The target is an acyl carrier protein from Burkholderiaceae: MKNELRTIIKDVAHLEASIDHIADSDDLYEAGLSSLNTIQLMLAIEKRFNIEIPDEMLNRQLFQSIDSLAGAVTHLQRAAQSA

The starting binder is a nanobody, numbered sequentially along its chain: QVQLQESGGGLVQAGGSLRLSCAASGNTFSSYVFGWYRQAPGKERELVASIFRNGFTVYADSVKGRFTISRDNAKNTVYLQMNSLKPEDTAVYYCAAVRSSRRLYLIGQDVDLLYWGQGTQVTVSS

This is the structural model for those sequences.
């Protein structure tokens, strides 16, 4: 999952630094993630993992790191399996 | 469906401020994600800011720190507060809406699937 998230971030955000040099807990905004990148990431993540991120989960912390994104995807996948 | 009417545009000197309003009519205002777009002469329409149902906001880098989008569910109105205006901000500003279940179109390729207002002109003189 986290390798897929790294690929998505690389493709969507076009950060100057290599995504391989960004740790799972590193702040993506400090790495150059723009405000518009947050929505582009949401779209790509929803498509890749076949999930729907509800508006209630949208906040700055959701996009703060690879770890926070992975936690959200895992949570939503488990919720879809319970339905 | 939703119908949108923008107001508050006009002529302002550089460094000045304007507040745009977008009155929404129709049902279920709270079901929509809203955005402000702008189009300068000879340029493509671009997203300026968007606001989601829970209040999450997104801004273009060119306006971050100067513009603030907000929504008032009681008044069925979306606002764009524009501060520190520059001549480069001169454009027709459009309010747009999309149902939250279709919010992907807000920043996707298919902006023609959004509900649009008629636009309001903002002119910033140097």
């Amino acid at each position: 999952m986290k390798n897929e998230l790294r690929t998505i971030i690389k493709d969507v955000a076009h950060l100057e630094a290599s995504i391989d040099h960004i740790a799972d807990s590193d702040d993506l905004y400090e790495a150059g993630l723009s405000s518009l990148n947050t929505i582009q990431l949401m779209l790509a993540i929803e498509k890749r993992f076949n999930i729907e991120i509800p508006d209630e989960m949208l906040n700055r912390q959701l996009f703060q790191s690879i770890d926070s994104l992975a936690g959200a995807v895992t949570h939503l996948q488990r919720a879809a399996q319970s339905a | 469906q939703v119908q949108l009417q923008e107001s508050g545009g006009g002529l302002v000197q550089a460094g000045g401020s304007l507040r745009l309003s977008c009155a929404a009519s129709g049902n279920t205002f709270s079901s929509y994600v809203f955005g402000w777009y702008r189009q300068a002469p000879g340029k493509e329409r671009e997203l300026v800011a968007s606001i989601f149902r829970n209040g999450f906001t997104v801004y273009a880098d060119s306006v971050k720190g100067r513009f603030t989008i907000s929504r008032d569910n009681a008044k069925n109105t979306v606002y764009l507060q524009m501060n520190s205006l520059k001549p480069e901000d001169t454009a027709v500003y459009y309010c747009a809406a999309v149902r939250s279940s279709r919010r992907l179109y807000l920043i996707g390729q298919d902006v023609d699937l959004l509900y649009w207002g008629q636009g309001t002109q903002v002119t910033v003189s140097s």

Every structure here is computed, and every binding verdict is a prediction drawn from a modeled interface rather than a measurement.

## Trial 1: F56S and V58N

What's the predicted verdict on F56S with V58N?

Result: Unfavorable, with much weaker binding than the template, the best design so far. In the binder's CDR2, F56 rests on target I39, L58, N59 and F63, and V58 on target S35, L36 and I39. With polar replacements, no reliable complex emerges, probably because this largely hydrophobic patch loses its cover.

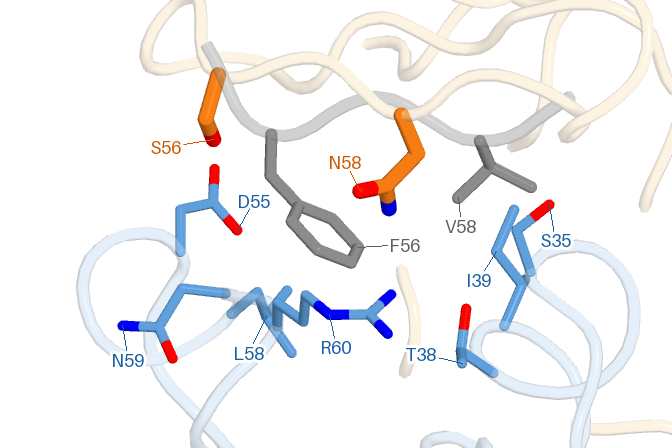
F56S and V58N near target S35, I39 and L58, with old side chains gray, new ones orange and target residues blue. Each close-up shows one of several predicted models, with close polar atoms joined by dashes; only those that persist from model to model count as bonds in the text.

## Trial 2: R53H and R103V

Is the R53H/R103V variant predicted to bind more poorly than the template?

Result: Yes, far more poorly. R53 in CDR2 forms a salt bridge with target E56. R103 in CDR3 forms them with target E46, E52 and D55, lies against M42 and hydrogen bonds to the I53 backbone. The variant has no dependable placement, suggesting that this acidic surface favors positive charge.

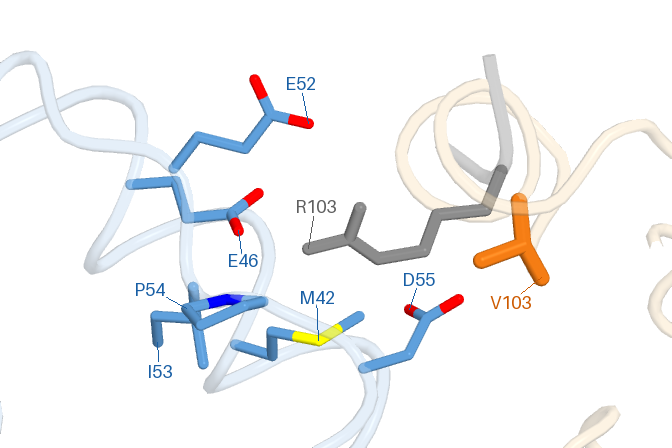
R103V beside target M42, E46, E52 and D55.

## Trial 3: R53K

Does R53K show enhanced predicted affinity over the template?

Result: No, diminished. R53 lies against target D55, hydrogen bonds to it through the backbone and pairs with E56, whereas lysine only grazes D55. The binder shifts, S100 loses target D55, and R103 loses target M42 and E46. Charge alone is apparently not enough here.

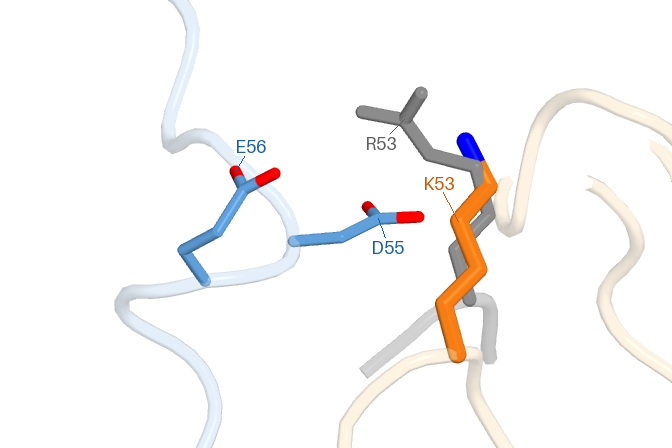
R53K beside target D55 and E56.

## Trial 4: F56N and R103L

How do the predictions judge F56N with R103L?

Result: Unfavorably, with much weaker binding. Asparagine lacks the ring that covers target L58 and F63, leucine cannot form arginine's salt bridges, and the complex becomes uncertain. Either substitution could be responsible.

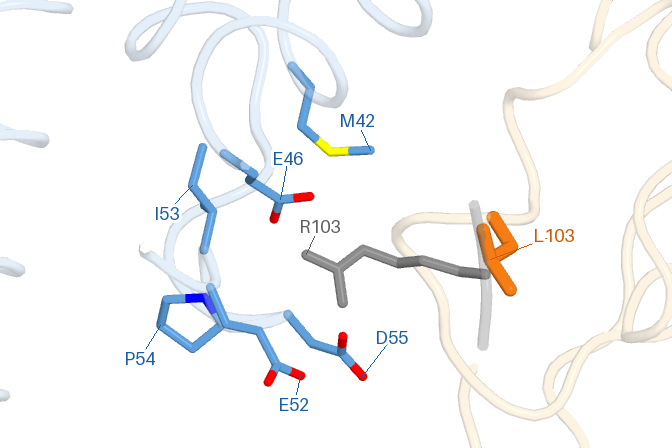
R103L beside target M42, E46, E52 and D55.

## Trial 5: F56S

Is F56S alone a poorer binder in the model?

Result: Yes, much poorer. Trading the ring that meets target I39, L58, N59 and F63 for a small hydroxyl group leaves no credible binding arrangement. This substitution is enough to account for trial 1, so the effect of V58N remains unknown.

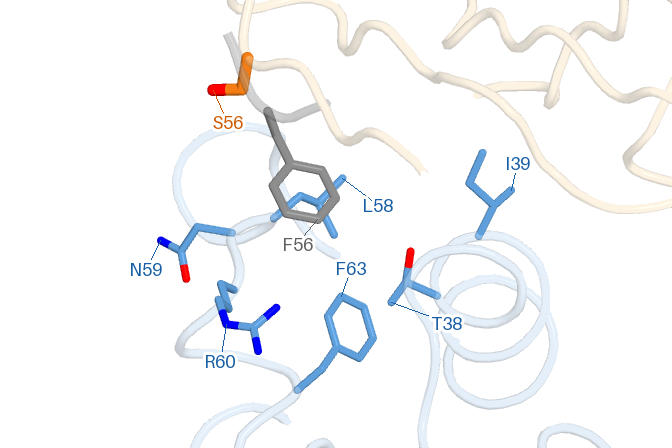
F56S beside target I39, L58, N59 and F63.

## Trial 6: V58A and I107L

Does V58A with I107L enhance predicted affinity?

Result: No, it diminishes it. Alanine keeps target I39 but loses S35 and L36. In CDR3, I107 touches target I39, Q40 and L43, while leucine finds no stable contact in this variant. A new backbone hydrogen bond between binder Y59 and target L36 apparently cannot offset the lost packing.

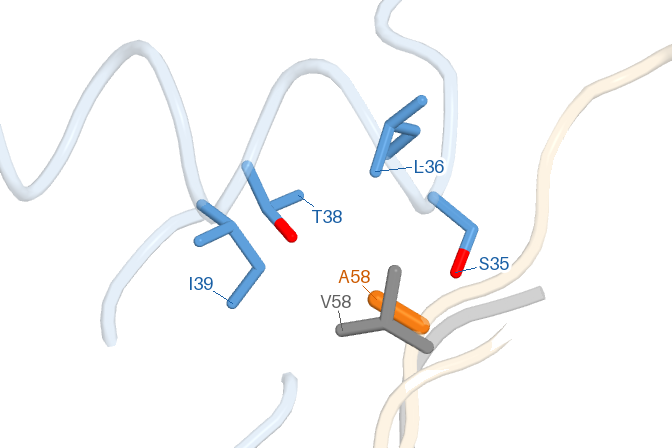
V58A beside target S35, L36 and I39.

## Trial 7: R53H and S100R

What's the computed verdict on R53H with S100R?

Result: Unfavorable, with weaker binding. In CDR3, S100 hydrogen bonds to target D55. Arginine instead forms salt bridges with target E46 and D55, and reaches M42 and the I53 backbone. However, H53 only brushes target D55 and loses the E56 salt bridge, while binder L104 and I107 lose target L43 and I39, respectively. New salt bridges do not guarantee a better interface.

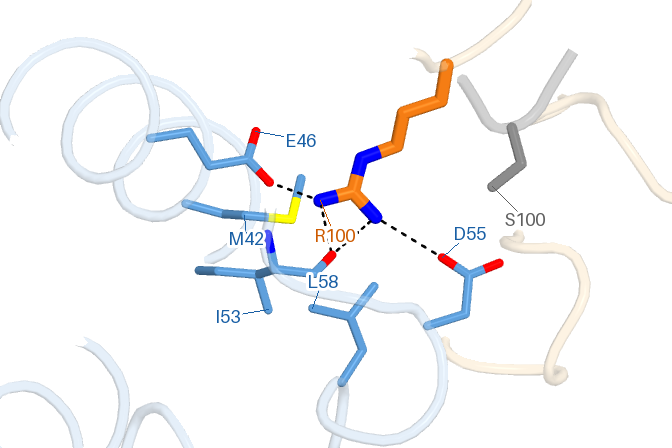
S100R beside target M42, E46, I53 and D55.

## Trial 8: L104V and I107L

Is the L104V/I107L variant expected to bind more poorly?

Result: No, it binds better and becomes the template. V104 in CDR3 keeps leucine's contact with target L43, while L107 holds target I39 and Q40 but gives up L43. Both remain hydrophobic, though the contacts do not explain the gain. I107L also appeared in trial 6, so its companion substitution seems to matter.

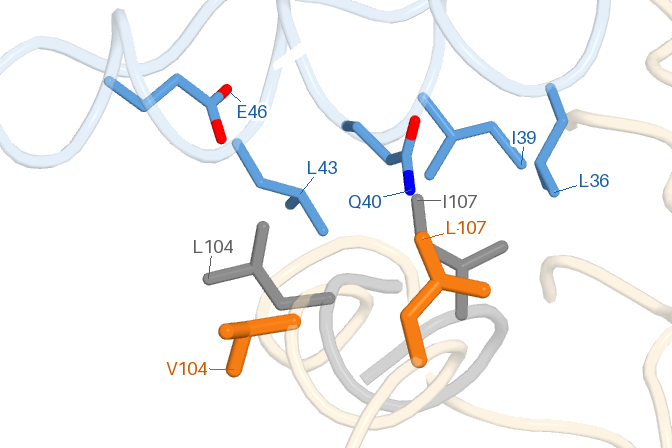
L104V and I107L beside target I39, Q40 and L43.

## Trial 9: F52L and V58I

Do F52L and V58I together raise predicted affinity?

Result: No, they lower it sharply. In the template's CDR2, F52 sits against target I39, M42 and L58, and V58 against target S35, L36 and I39. Both replacements are hydrophobic, yet the binder finds no convincing placement. Shape probably matters at one or both positions.

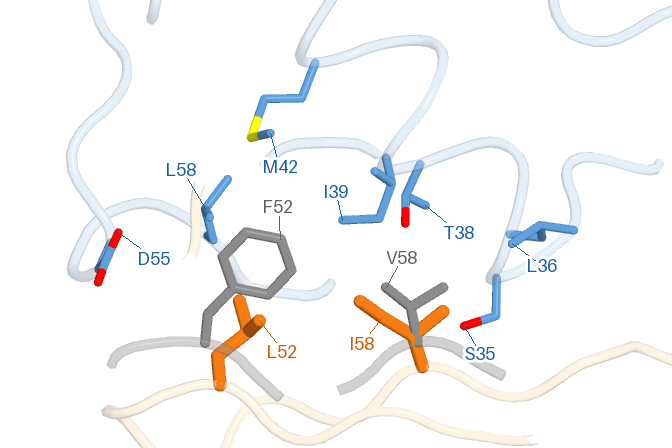
F52L and V58I beside target L36, I39, M42 and L58.

## Trial 10: Y59W

What's the predicted verdict on Y59W?

Result: Favorable, with stronger binding, so W59 joins the template. This CDR2 residue keeps its backbone hydrogen bond to target S35 and now also presses against that serine. The larger ring plausibly adds contact surface without disturbing the bond.

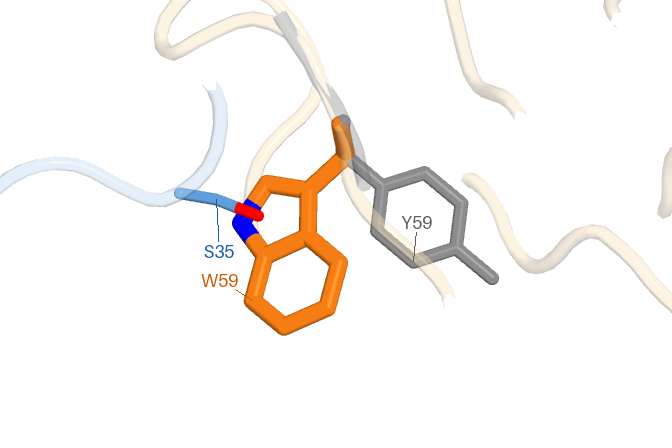
Y59W beside target S35.

## Trial 11: F52Y and L107D

Is the F52Y/L107D variant modeled as a poorer binder?

Result: Yes, poorer. Tyrosine keeps target I39 and L58 but loses M42. Aspartate gives up leucine's contact with target I39, a nonpolar residue ill suited to a charged partner. The binder moves: R102 gains a salt bridge with target E52, but S100 loses target D55 and R103 loses target M42 and E46.

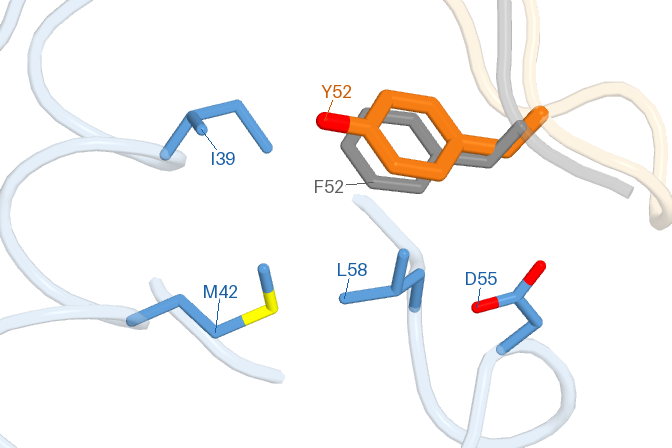
F52Y beside target I39, M42 and L58.

## Trial 12: R103F

Does R103F show enhanced affinity in the prediction?

Result: No, diminished. Phenylalanine makes no lasting contact, giving up the salt bridges with target E46 and D55, the hydrogen bond to I53 and the packing on M42. Binder F52, N54 and L107 also lose contacts. Tested alone, this substitution suggests that bulk cannot replace arginine's charge and hydrogen bonding.

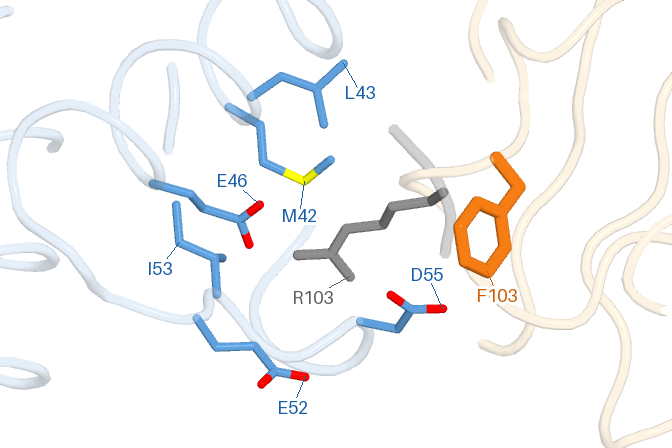
R103F beside target M42, E46, I53 and D55.

## Trial 13: F56H and V104I

How do the predictions judge F56H with V104I?

Result: Unfavorably, with weaker binding. Histidine keeps target L58 and N59 but loses F63, and binder V58 slips off target S35. Isoleucine touches target L43 just as valine does. The smaller, more polar ring is the likelier cause, though it is not tested alone.

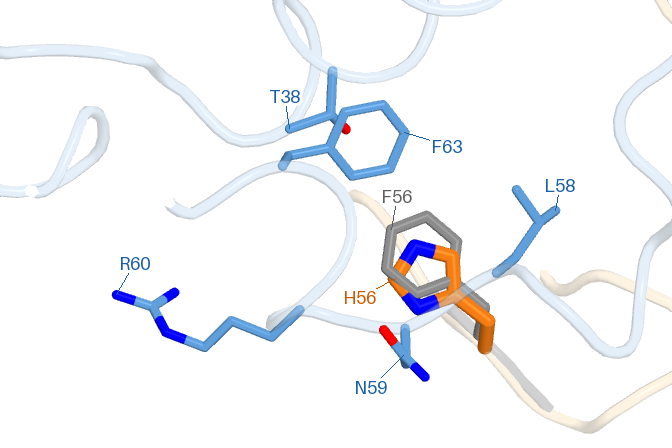
F56H beside target L58, N59 and F63.

## Trial 14: T57H and V104M

Is the T57H/V104M variant predicted to be a poorer binder?

Result: No, it is a better one, and both substitutions enter the template. H57 in CDR2 only skims target S35, as threonine does, and M104 touches target L43 more lightly than valine. The contacts offer no explanation, and neither substitution can be credited individually.

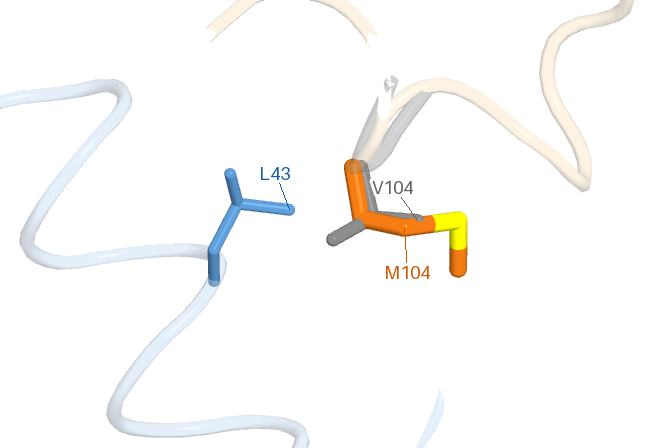
V104M beside target L43.

## Trial 15: R53N and S101P

Does R53N with S101P enhance computed affinity?

Result: No, it diminishes it greatly. N53 loses arginine's packing and backbone hydrogen bond with target D55, and binder N54 also stops resting on that aspartate. P101 loses serine's faint contact with target E52 and may constrain CDR3. Either could contribute, although every variant replacing R53 fares worse.

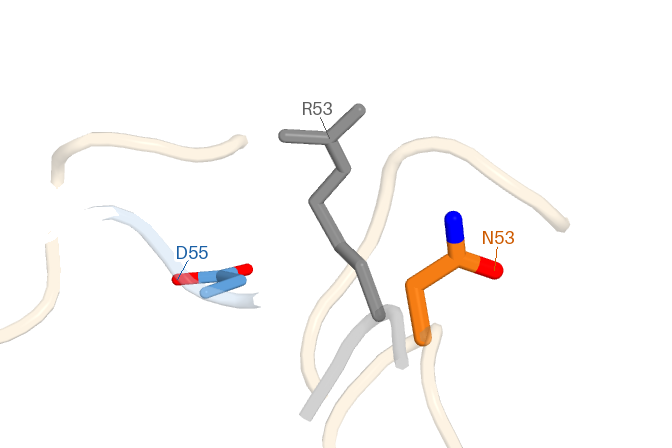
R53N beside target D55.

## Trial 16: F56I

What's the predicted verdict on F56I?

Result: Unfavorable, with much weaker binding. The template's F56 spans target L58, N59 and F63, and with isoleucine no trustworthy complex forms. Hydrophobicity alone seems insufficient, and the broad, flat ring is probably what fits.

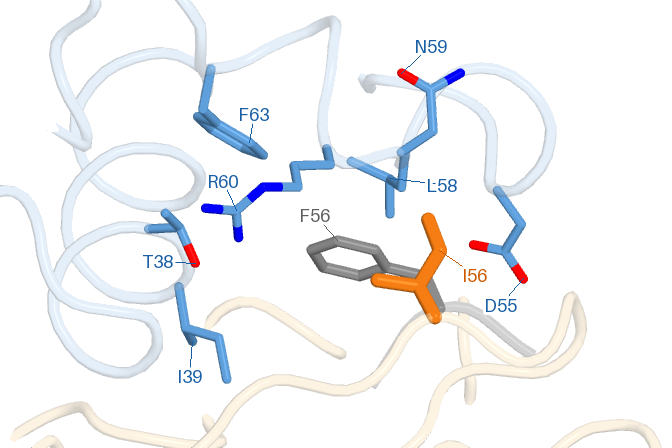
F56I beside target L58, N59 and F63.

## What this target wants

The best design comes from trial 14 and carries T57H, Y59W, L104M and I107L. It is predicted to bind far better than the starting nanobody, with a confidently modeled interface.

Its sequence is: QVQLQESGGGLVQAGGSLRLSCAASGNTFSSYVFGWYRQAPGKERELVASIFRNGFHVWADSVKGRFTISRDNAKNTVYLQMNSLKPEDTAVYYCAAVRSSRRMYLLGQDVDLLYWGQGTQVTVSS

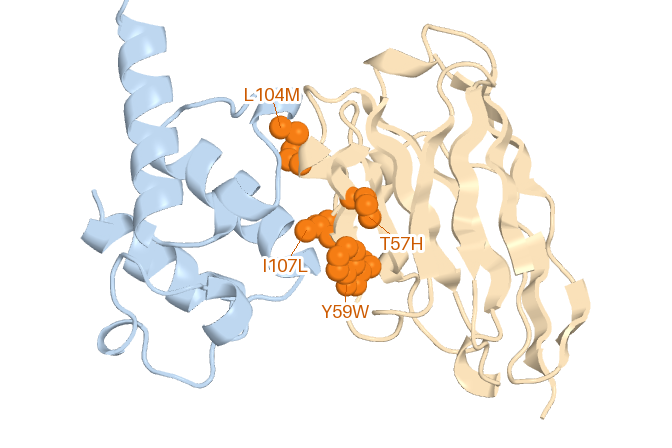
The final complex, with the target pale blue, the binder pale orange and side chains that differ from the start as orange spheres.

The predictions favor close-fitting nonpolar side chains over the target's L36, I39, M42, L58 and F63. The binder supplies these with F52, F56, V58, L107 and framework L47. The evidence is clearest for phenylalanine at 56, while positions 52 and 58 are tested only in pairs and L47 not at all.

Against the target's acidic surface, the predictions favor arginine at binder positions 53 and 103. R103 pairs with target E46 and D55, and R53 joins binder N54 and S100 in hydrogen bonding to target D55.

The predicted gains come from around this core: tryptophan at binder position 59 against target S35, and paired substitutions involving 57, 104 and 107. Position 104 accommodates several nonpolar side chains.

The predictions argue against replacing F56 with a small, polar or aliphatic residue, or exchanging either key arginine, even R53 for lysine. With less certainty, they also disfavor shrinking V58 or placing an acid at binder position 107.